Interviewer: A lone tryptophan sits in a loop at the binding site of our target, a BetI-type transcriptional repressor C-terminal domain-containing protein from an unclassified Rhodococcus.

The target sequence is: MTGTAAQEAVPVNARLDLLFKIWRTEDGSERSPESVASDVSVALGRQVAAREISALREGTRTATRDMLEAIATVFPSSSSYLLDDSAAPSIHSQLSLIEEVLHGGITGMRLRTGDERMRIEHLTDLLGDLRRAREAGP

The starting nanobody is: ELQLVESGGGLVQAGGSLTVSCAASGFTDNVLIQGWSRQAPGKERELVAYITPNGGTDYEDTVKGRFTISRDNAKNTLYLQMNSLKPEDTAMYYCARLLFLDGLKTYWGQGTQVTVSG

This is the structural model for those sequences.
Amino acid sequence: MTGTAAQEAVPVNARLDLLFKIWRTEDGSERSPESVASDVSVALGRQVAAREISALREGTRTATRDMLEAIATVFPSSSSYLLDDSAAPSIHSQLSLIEEVLHGGITGMRLRTGDERMRIEHLTDLLGDLRRAREAGP
Amino acid sequence: ELQLVESGGGLVQAGGSLTVSCAASGFTDNVLIQGWSRQAPGKERELVAYITPNGGTDYEDTVKGRFTISRDNAKNTLYLQMNSLKPEDTAMYYCARLLFLDGLKTYWGQGTQVTVSG
């Protein structure tokens, strides 16, 4: 018996959508579907249309494994997030928090707390966990 | 392998200014947040400032208006310009990067000492 429907499952299109929201061009805009399709086409060795990328992001088409592997080279270090359904929910939660920091400044964190200090303390916790582990040595 | 190397620390008189730098080498893709923390002797570390990929910044209240975080993406370098320095700013200053590498990963430099004398 394989696992039943996962209440915590994150669909692949939602994972892809979040990657677009996180990884922007230097001017702060999302990468265009044309730009992503061009890079994916190179990775796959075949032509991929911009509308195929948009459809995958919207969830109106299902991605093959080789398509997801190619996308993972375009959004670097996203392989587990895109391909490992069991790992994806934890990664999605972490990235959603960071996306709120990146774009939600006043509206994201301030709508809930109205406290700039809350945002800094949140990042201090994230930035501090690996540091404390390193400093616990001899 | 990613290495973060701080520089520019030193001894400075109260009211003075100092810029510290953090040069990154090795794997540098997927940077989500870059920041500076500091730790004074006998105190817990505290986040001082951070900058996002879109250029957004935030500061700890006691340094707001005196410190400016900035970056040069072409040089893969993060800066902290510290003005109107006070003895209370004396600390080891660490740069950090939050990366996405199959999950969130945090990298720290070894630190650079800033000492502000009255």
């Amino acid at each position: 018996m394989t696992g039943t429907a996962a209440q915590e499952a994150v669909p692949v299109n939602a994972r892809l959508d979040l990657l677009f929201k996180i990884w922007r061009t230097e001017d702060g805009s999302e990468r265009s579907p044309e730009s992503v399709a061009s890079d994916v086409s190179v990775a796959l060795g075949r032509q991929v249309a911009a509308r195929e990328i948009s459809a995958l992001r919207e969830g109106t088409r299902t991605a093959t494994r080789d398509m997801l592997e190619a996308i993972a080279t375009v959004f670097p270090s996203s392989s587990s997030y895109l391909l490992d359904d069991s790992a994806a929910p934890s990664i999605h939660s972490q990235l959603s928090l960071i996306e709120e920091v990146l774009h939600g400044g006043i509206t994201g964190m301030r709508l809930r707390t109205g406290d700039e200090r809350m945002r800094i303390e949140h990042l201090t916790d994230l930035l501090g966990d690996l540091r404390r582990a390193r400093e616990a040595g001899p | 392998e990613l290495q973060l190397v701080e520089s520019g620390g030193g001894l400075v008189q109260a009211g003075g200014s100092l810029t510290v730098s953090c040069a990154a080498s090795g794997f540098t893709d997927n940077v989500l947040i870059q920041g500076w923390s500091r730790q004074a002797p006998g105190k817990e570390r505290e986040l001082v400032a951070y900058i996002t990929p879109n250029g957004g910044t935030d500061y700890e209240d006691t340094v707001k208006g005196r410190f400016t975080i900035s970056r040069d993406n072409a040089k893969n370098t993060l800066y902290l310009q510290m003005n109107s320095l006070k003895p209370e700013d004396t600390a080891m200053y660490y740069c950090a990067r939050l990366l996405f590498l199959d999950g969130l990963k945090t990298y720290w430099g070894q630190g650079t000492q800033v000492t502000v004398s009255g």

How do they meet?

Designer: Every structure here is computed, and every verdict on binding comes from a predicted interface score, not a measurement. Numbering is sequential along each chain, with no antibody scheme. The binder's Leu32 and Phe100 lie against that tryptophan, Trp23. Its Leu98 and Leu104 meet target Ile98, and its framework residues Leu47 and Trp108 rest on the target helix bearing Leu127.

Interviewer: With that design as the reference, what happens with T52M in CDR2, plus G103Y and L104Q in CDR3?

Designer: The variant scores far below the reference and has no reliable pose. In the reference, binder Thr52 touches target Leu102, Gly103 grazes target Ile91 and Gln94, and Leu104 covers target Gln94 and Ile98. Crowding or lost hydrophobic contact could be responsible, but no replacement is isolated.

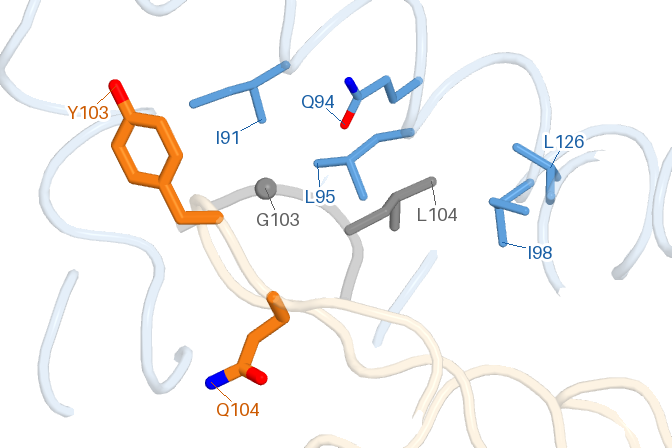
G103Y and L104Q are laid onto the earlier pose, with old side chains gray, new ones orange, and target residues including Gln94 and Ile98 blue. Only one of the repeated predictions is pictured each time, with dashes for its possible hydrogen bonds; only those that persist from model to model count as bonds in the text.

Interviewer: What about D29E in CDR1, with P53I and D58N in CDR2?

Designer: The modelled interface improves, making this the reference. Binder Ile53 settles against target Leu102, which proline hardly reaches. Asn58 brushes target Thr107, Gly108 and Met109, while position 29 still has no steady partner. The new hydrophobic contact is a plausible cause, though the replacements share the credit.

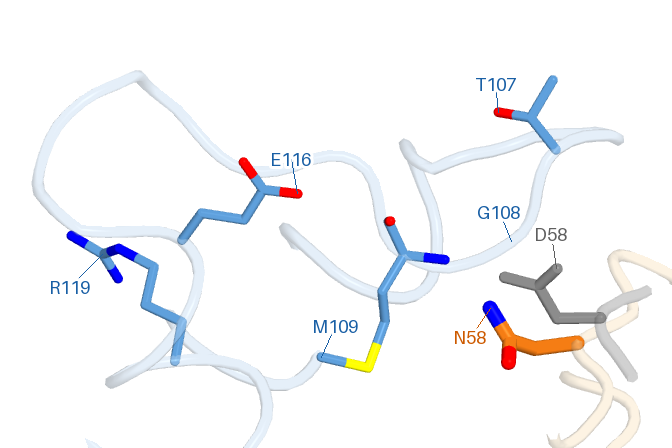
D58N is shown with target Thr107, Gly108 and Met109.

Interviewer: And N58Y with D102Y in CDR3?

Designer: The score is about level, so the reference stays. Binder Tyr58 finds no steady partner. Tyr102 gives up aspartate's hydrogen bonds to the backbone of target Ser79 and Ser80, but keeps the main-chain bond with target Ser77 and leans on that residue. The losses and gains may cancel.

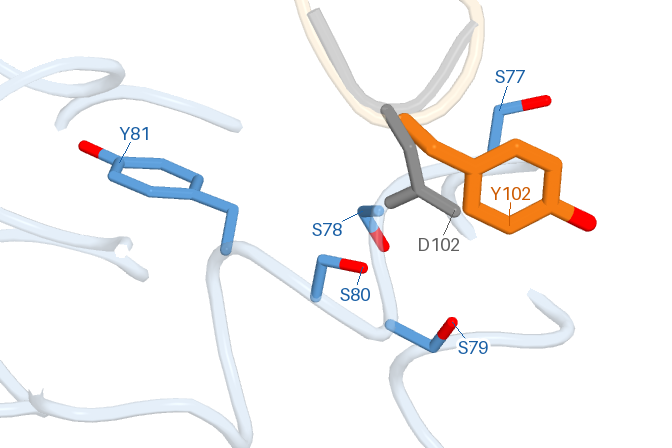
D102Y appears with target Ser77, Ser79 and Ser80.

Interviewer: How do Y50F in CDR2 and K105E in CDR3 fare?

Designer: Predicted binding is essentially unchanged, and neither is kept. Binder Phe50 retains target Val101 and Met109 but loses Leu123, and position 105 has no steady contact with either charge. The tyrosine hydroxyl seems dispensable on this nonpolar patch.

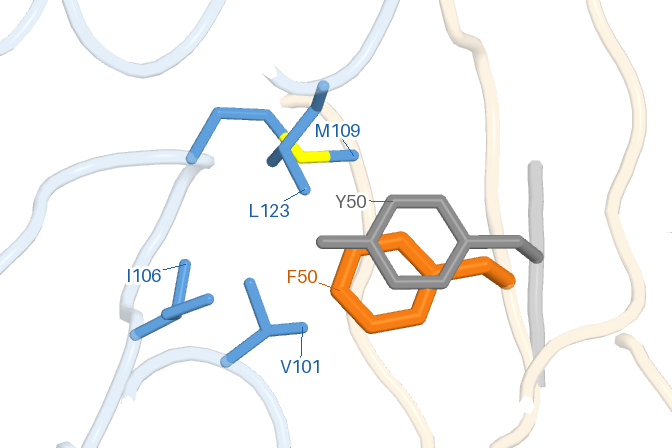
Y50F is drawn with target Val101, Met109 and Leu123.

Interviewer: What comes of F100N and L104Y, both in CDR3?

Designer: The variant is predicted to bind much more weakly. Binder Phe100 spans target Trp23, Ser77, Ser78, Ile91 and Leu95. Asparagine keeps only Trp23 of these, adding a hydrogen bond to the backbone of target Pro76. Tyr104 reaches target Leu95 but loses the backbone bond to Gln94, and bonds to target Ser77 and Ser80 also disappear. Taking the ring out of a largely hydrophobic pocket probably hurts, though Tyr104 may contribute.

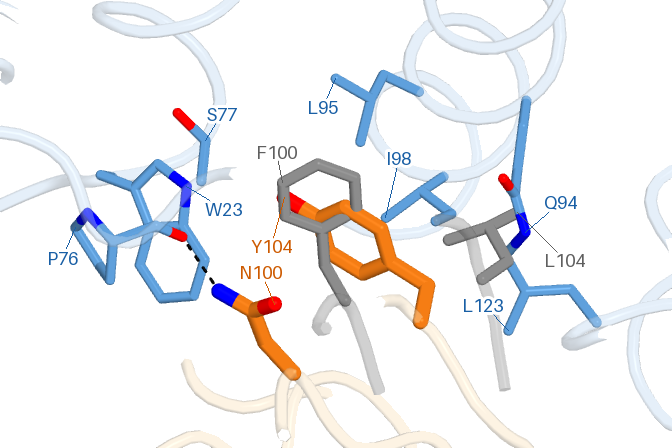
F100N and L104Y are shown with target Trp23, Pro76, Gln94 and Leu95.

Interviewer: And N54G in CDR2 with L101F in CDR3?

Designer: This scores above the reference and replaces it. Binder Phe101 rests on target Ser77, which leucine only skims, and Gly54 lies lightly along the target loop from Thr25 to Gly28. Elsewhere, binder Asn73 gains a hydrogen bond to target Glu26, and Leu32 reaches target Ile22. Removing a side chain may let the loops approach, but the new ring could matter too.

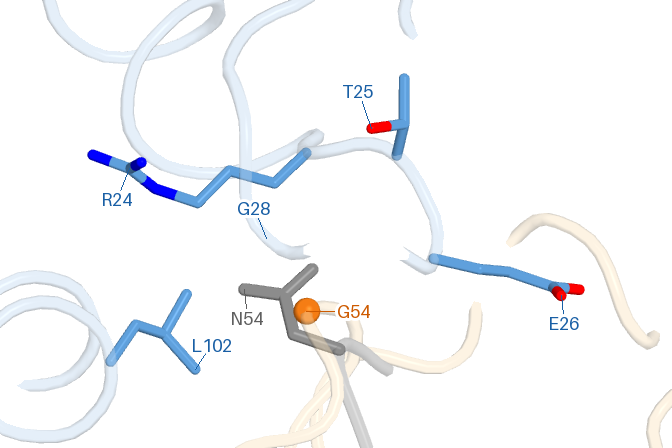
N54G appears with target Arg24, Thr25, Glu26 and Gly28.

Interviewer: What about V31Y in CDR1 with I53T?

Designer: The modelled interface deteriorates sharply. Binder Ile53 bridges target Trp23 and Leu102, whereas the smaller, more polar threonine merely grazes target Ile22. The hydrogen bond to target Glu26 also goes. Position 31 hardly touches target Trp23 either way, so the lost bridge is the likelier cause.

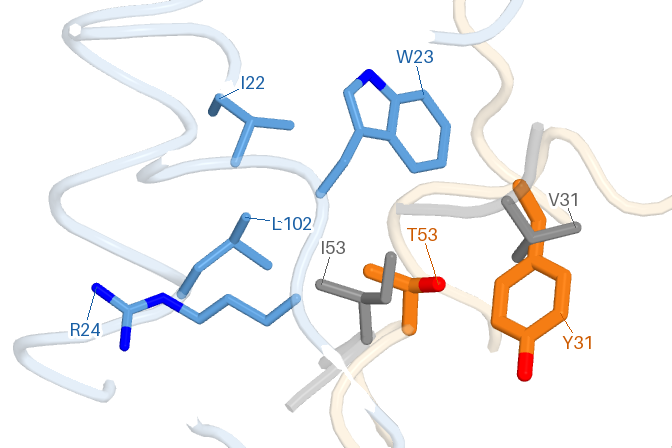
I53T and V31Y are drawn with target Ile22, Trp23 and Leu102.

Interviewer: How does L32Y in CDR1 do alongside Y50I?

Designer: It is far inferior by the score, with no dependable pose. In the reference, binder Leu32 fits against target Ile22 and Trp23, and Tyr50 covers target Val101, Ile120 and Leu123. Tyrosine may be too large at 32, or isoleucine too short at 50.

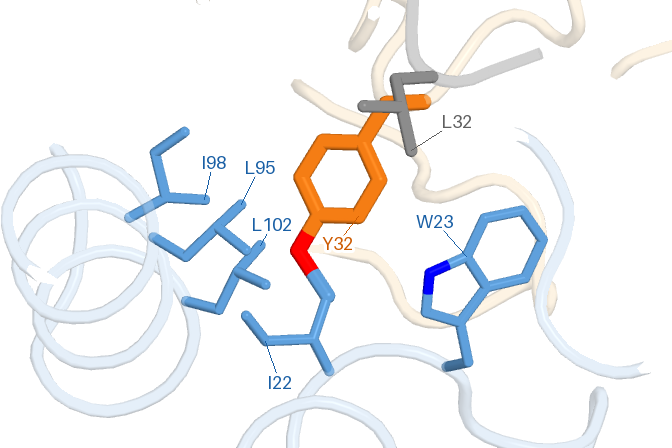
L32Y is shown with target Ile22, Trp23 and Ile98.

Interviewer: What do N58S and G103S do?

Designer: The variant is predicted to bind more tightly and becomes the reference. Binder Ser58 sits against target Met109, where asparagine only brushes target Ile120. Ser103, like glycine, hardly touches target Gln94. Binder Asn73 gains packing against target Glu26, although Asp102 loses its main-chain bond to target Ser77. A compact residue may fit better at 58, but its effect is not isolated.

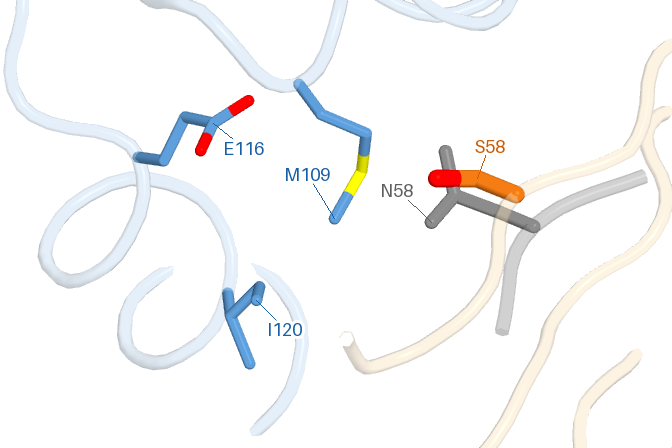
N58S appears with target Met109, Glu116 and Ile120.

Interviewer: And G54D, G55A and S58R, all in CDR2?

Designer: Together they score below the reference. Binder Gly54 has a main-chain hydrogen bond with target Gly28, which aspartate trades for simple contact. Ala55 stays at the edge of target Glu26, Arg58 loses target Met109, and the pose shifts. Larger side chains may spoil this loop's close approach.

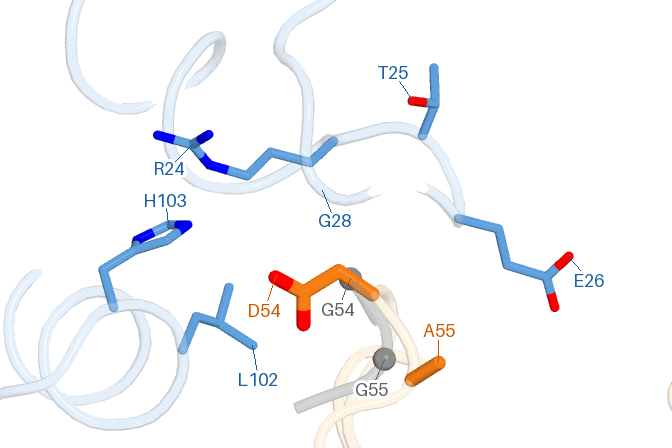
G54D and G55A are drawn with target Thr25, Glu26 and Gly28.

Interviewer: What follows from I33F in CDR1 with K105F?

Designer: Predicted binding is much weaker. Binder Ile33 touches target Val101, while phenylalanine reaches to target Leu123 and Leu127 instead. Binder Thr106 loses that same Leu127, and Leu32 loses target Ile22, so the ring may displace its neighbours. Phe105 gives up only a faint contact with target Leu130.

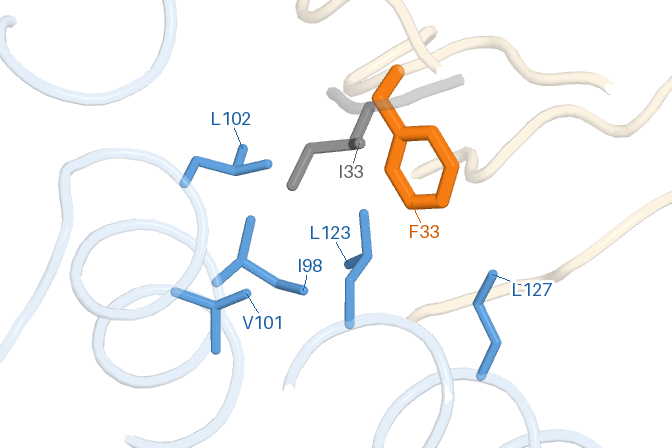
I33F is shown with target Val101, Leu123 and Leu127.

Interviewer: How about I53R, G54S and F101Y?

Designer: That variant scores far below the reference. Binder Arg53 keeps target Trp23 and bonds to the backbone of Arg24, but leaves Leu102. Ser54 lacks the main-chain bond to target Gly28, and either ring at 101 only skims target Ser77. The new polar bond apparently cannot offset the losses.

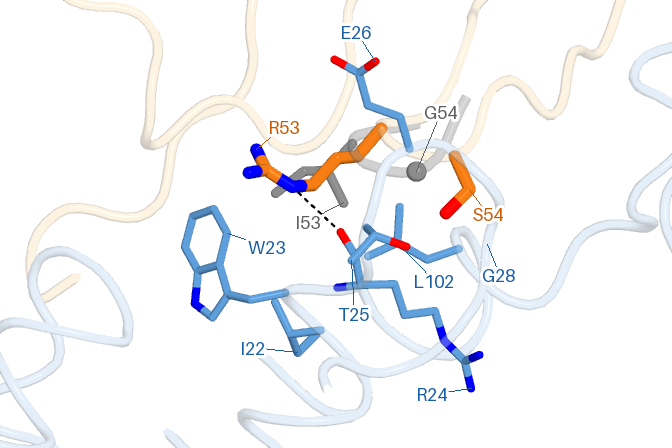
I53R and G54S appear with target Trp23, Arg24, Gly28 and Leu102.

Interviewer: And E29A with L104T?

Designer: The pair is inferior by the score. Binder Thr104 keeps the backbone bond to target Gln94, adds a side-chain bond to it and still touches Ile98, but it loses leucine's packing against target Gln94 and Leu126. Ala29 drops faint contacts with target Trp23 and Pro76. Nonpolar coverage at 104 may be worth more than an extra hydrogen bond.

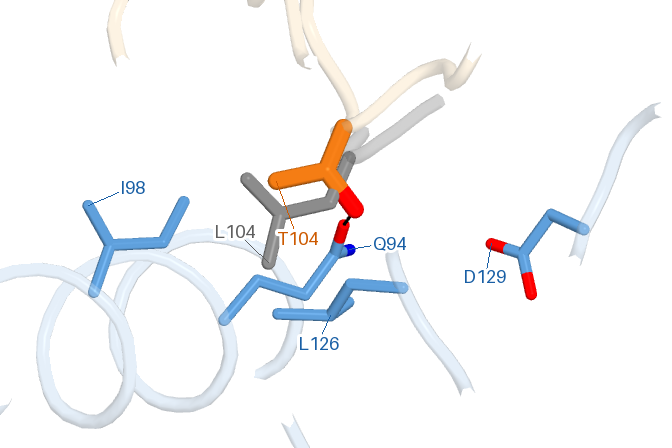
L104T is drawn with target Gln94, Ile98 and Leu126.

Interviewer: What happens with F100T and T106I in CDR3?

Designer: The modelled interface deteriorates greatly, and no trustworthy pose emerges. Threonine is probably too small to replace binder Phe100 among target Trp23, Ile91 and Leu95. Isoleucine also lacks the hydroxyl with which binder Thr106 bonds to the backbone of target Leu126. Either loss could matter.

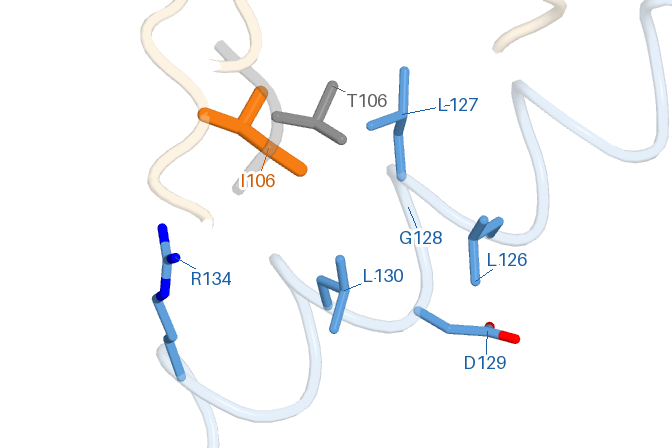
T106I is shown with target Leu126, Leu127 and Leu130.

Interviewer: What about L32Q, with S103D and Y107R in CDR3?

Designer: The variant is expected to bind far more weakly. Binder Gln32 keeps target Trp23 and bonds to the backbone of Arg24, but loses Ile22 and Ile98. The pose shifts, and binder Ile53 leaves target Trp23 and Leu102. Positions 103 and 107 lose only marginal contacts, so a polar residue in the hydrophobic cluster is the main suspect.

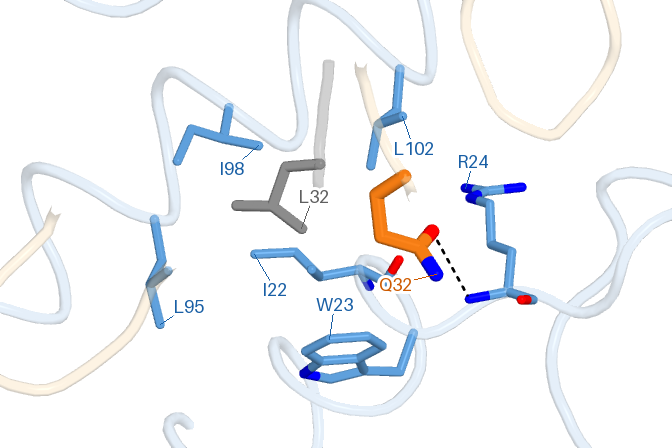
L32Q appears with target Ile22, Trp23, Arg24 and Ile98.

Interviewer: And I53L, with A96D and S103N in CDR3?

Designer: It is far inferior by the score and cannot be placed with confidence. In the reference, binder Ala96 lies just within reach of target Leu127, so aspartate may put a charge in nonpolar surroundings. Leucine may also fit target Trp23 and Leu102 differently from Ile53, while Ser103 has only a light touch on target Gln94 to lose. The cause remains unresolved.

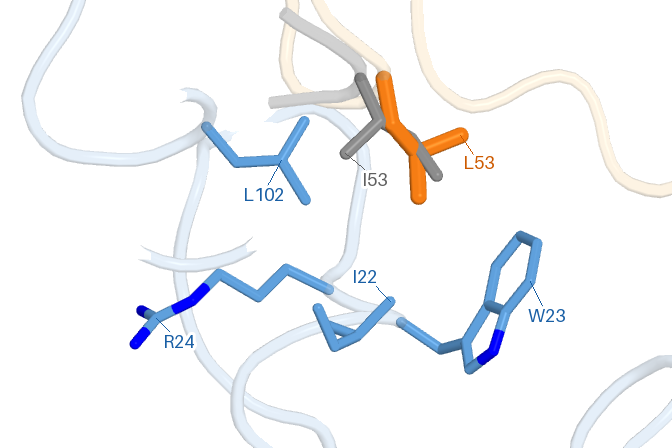
I53L is drawn with target Ile22, Trp23 and Leu102.

Interviewer: Which design is best overall?

Designer: The one carrying D29E, P53I, N54G, D58S, L101F and G103S. It scores far above the start, and its interface is predicted with confidence.

Its sequence is: ELQLVESGGGLVQAGGSLTVSCAASGFTENVLIQGWSRQAPGKERELVAYITIGGGTSYEDTVKGRFTISRDNAKNTLYLQMNSLKPEDTAMYYCARLLFFDSLKTYWGQGTQVTVSG

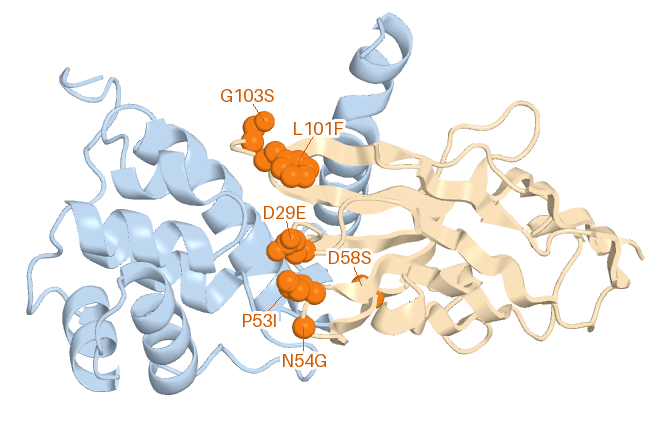
The final complex shows the target in pale blue and the binder in pale orange, with side chains that differ from the start as orange spheres.

Interviewer: So what does this target want from a binder?

Designer: The predictions favor closely fitted hydrophobic side chains around target Trp23 and the helix from Ile91 to Leu102: the binder's Leu32, Ile33, Ile53, Leu98 and Leu104, with a ring at Phe100. Binder Leu47, Thr106 and Trp108 cover the target helix bearing Leu123 and Leu127, and the threonine adds a hydrogen bond.

They also favor an aromatic at binder position 50, glycine at 54 against the target's Gly28 loop, and a small residue such as serine at 58 beside target Met109. Binder Asn30 bonds to target Ser77, and Arg71 and Asn73 to target Glu26.

They disfavor polar replacements at binder positions 32, 53, 100 and 104, even where new hydrogen bonds form, as well as added bulk at 32, 33 or 54 and perhaps charge at 96. Because every variant combines replacements, each of these preferences is an inference.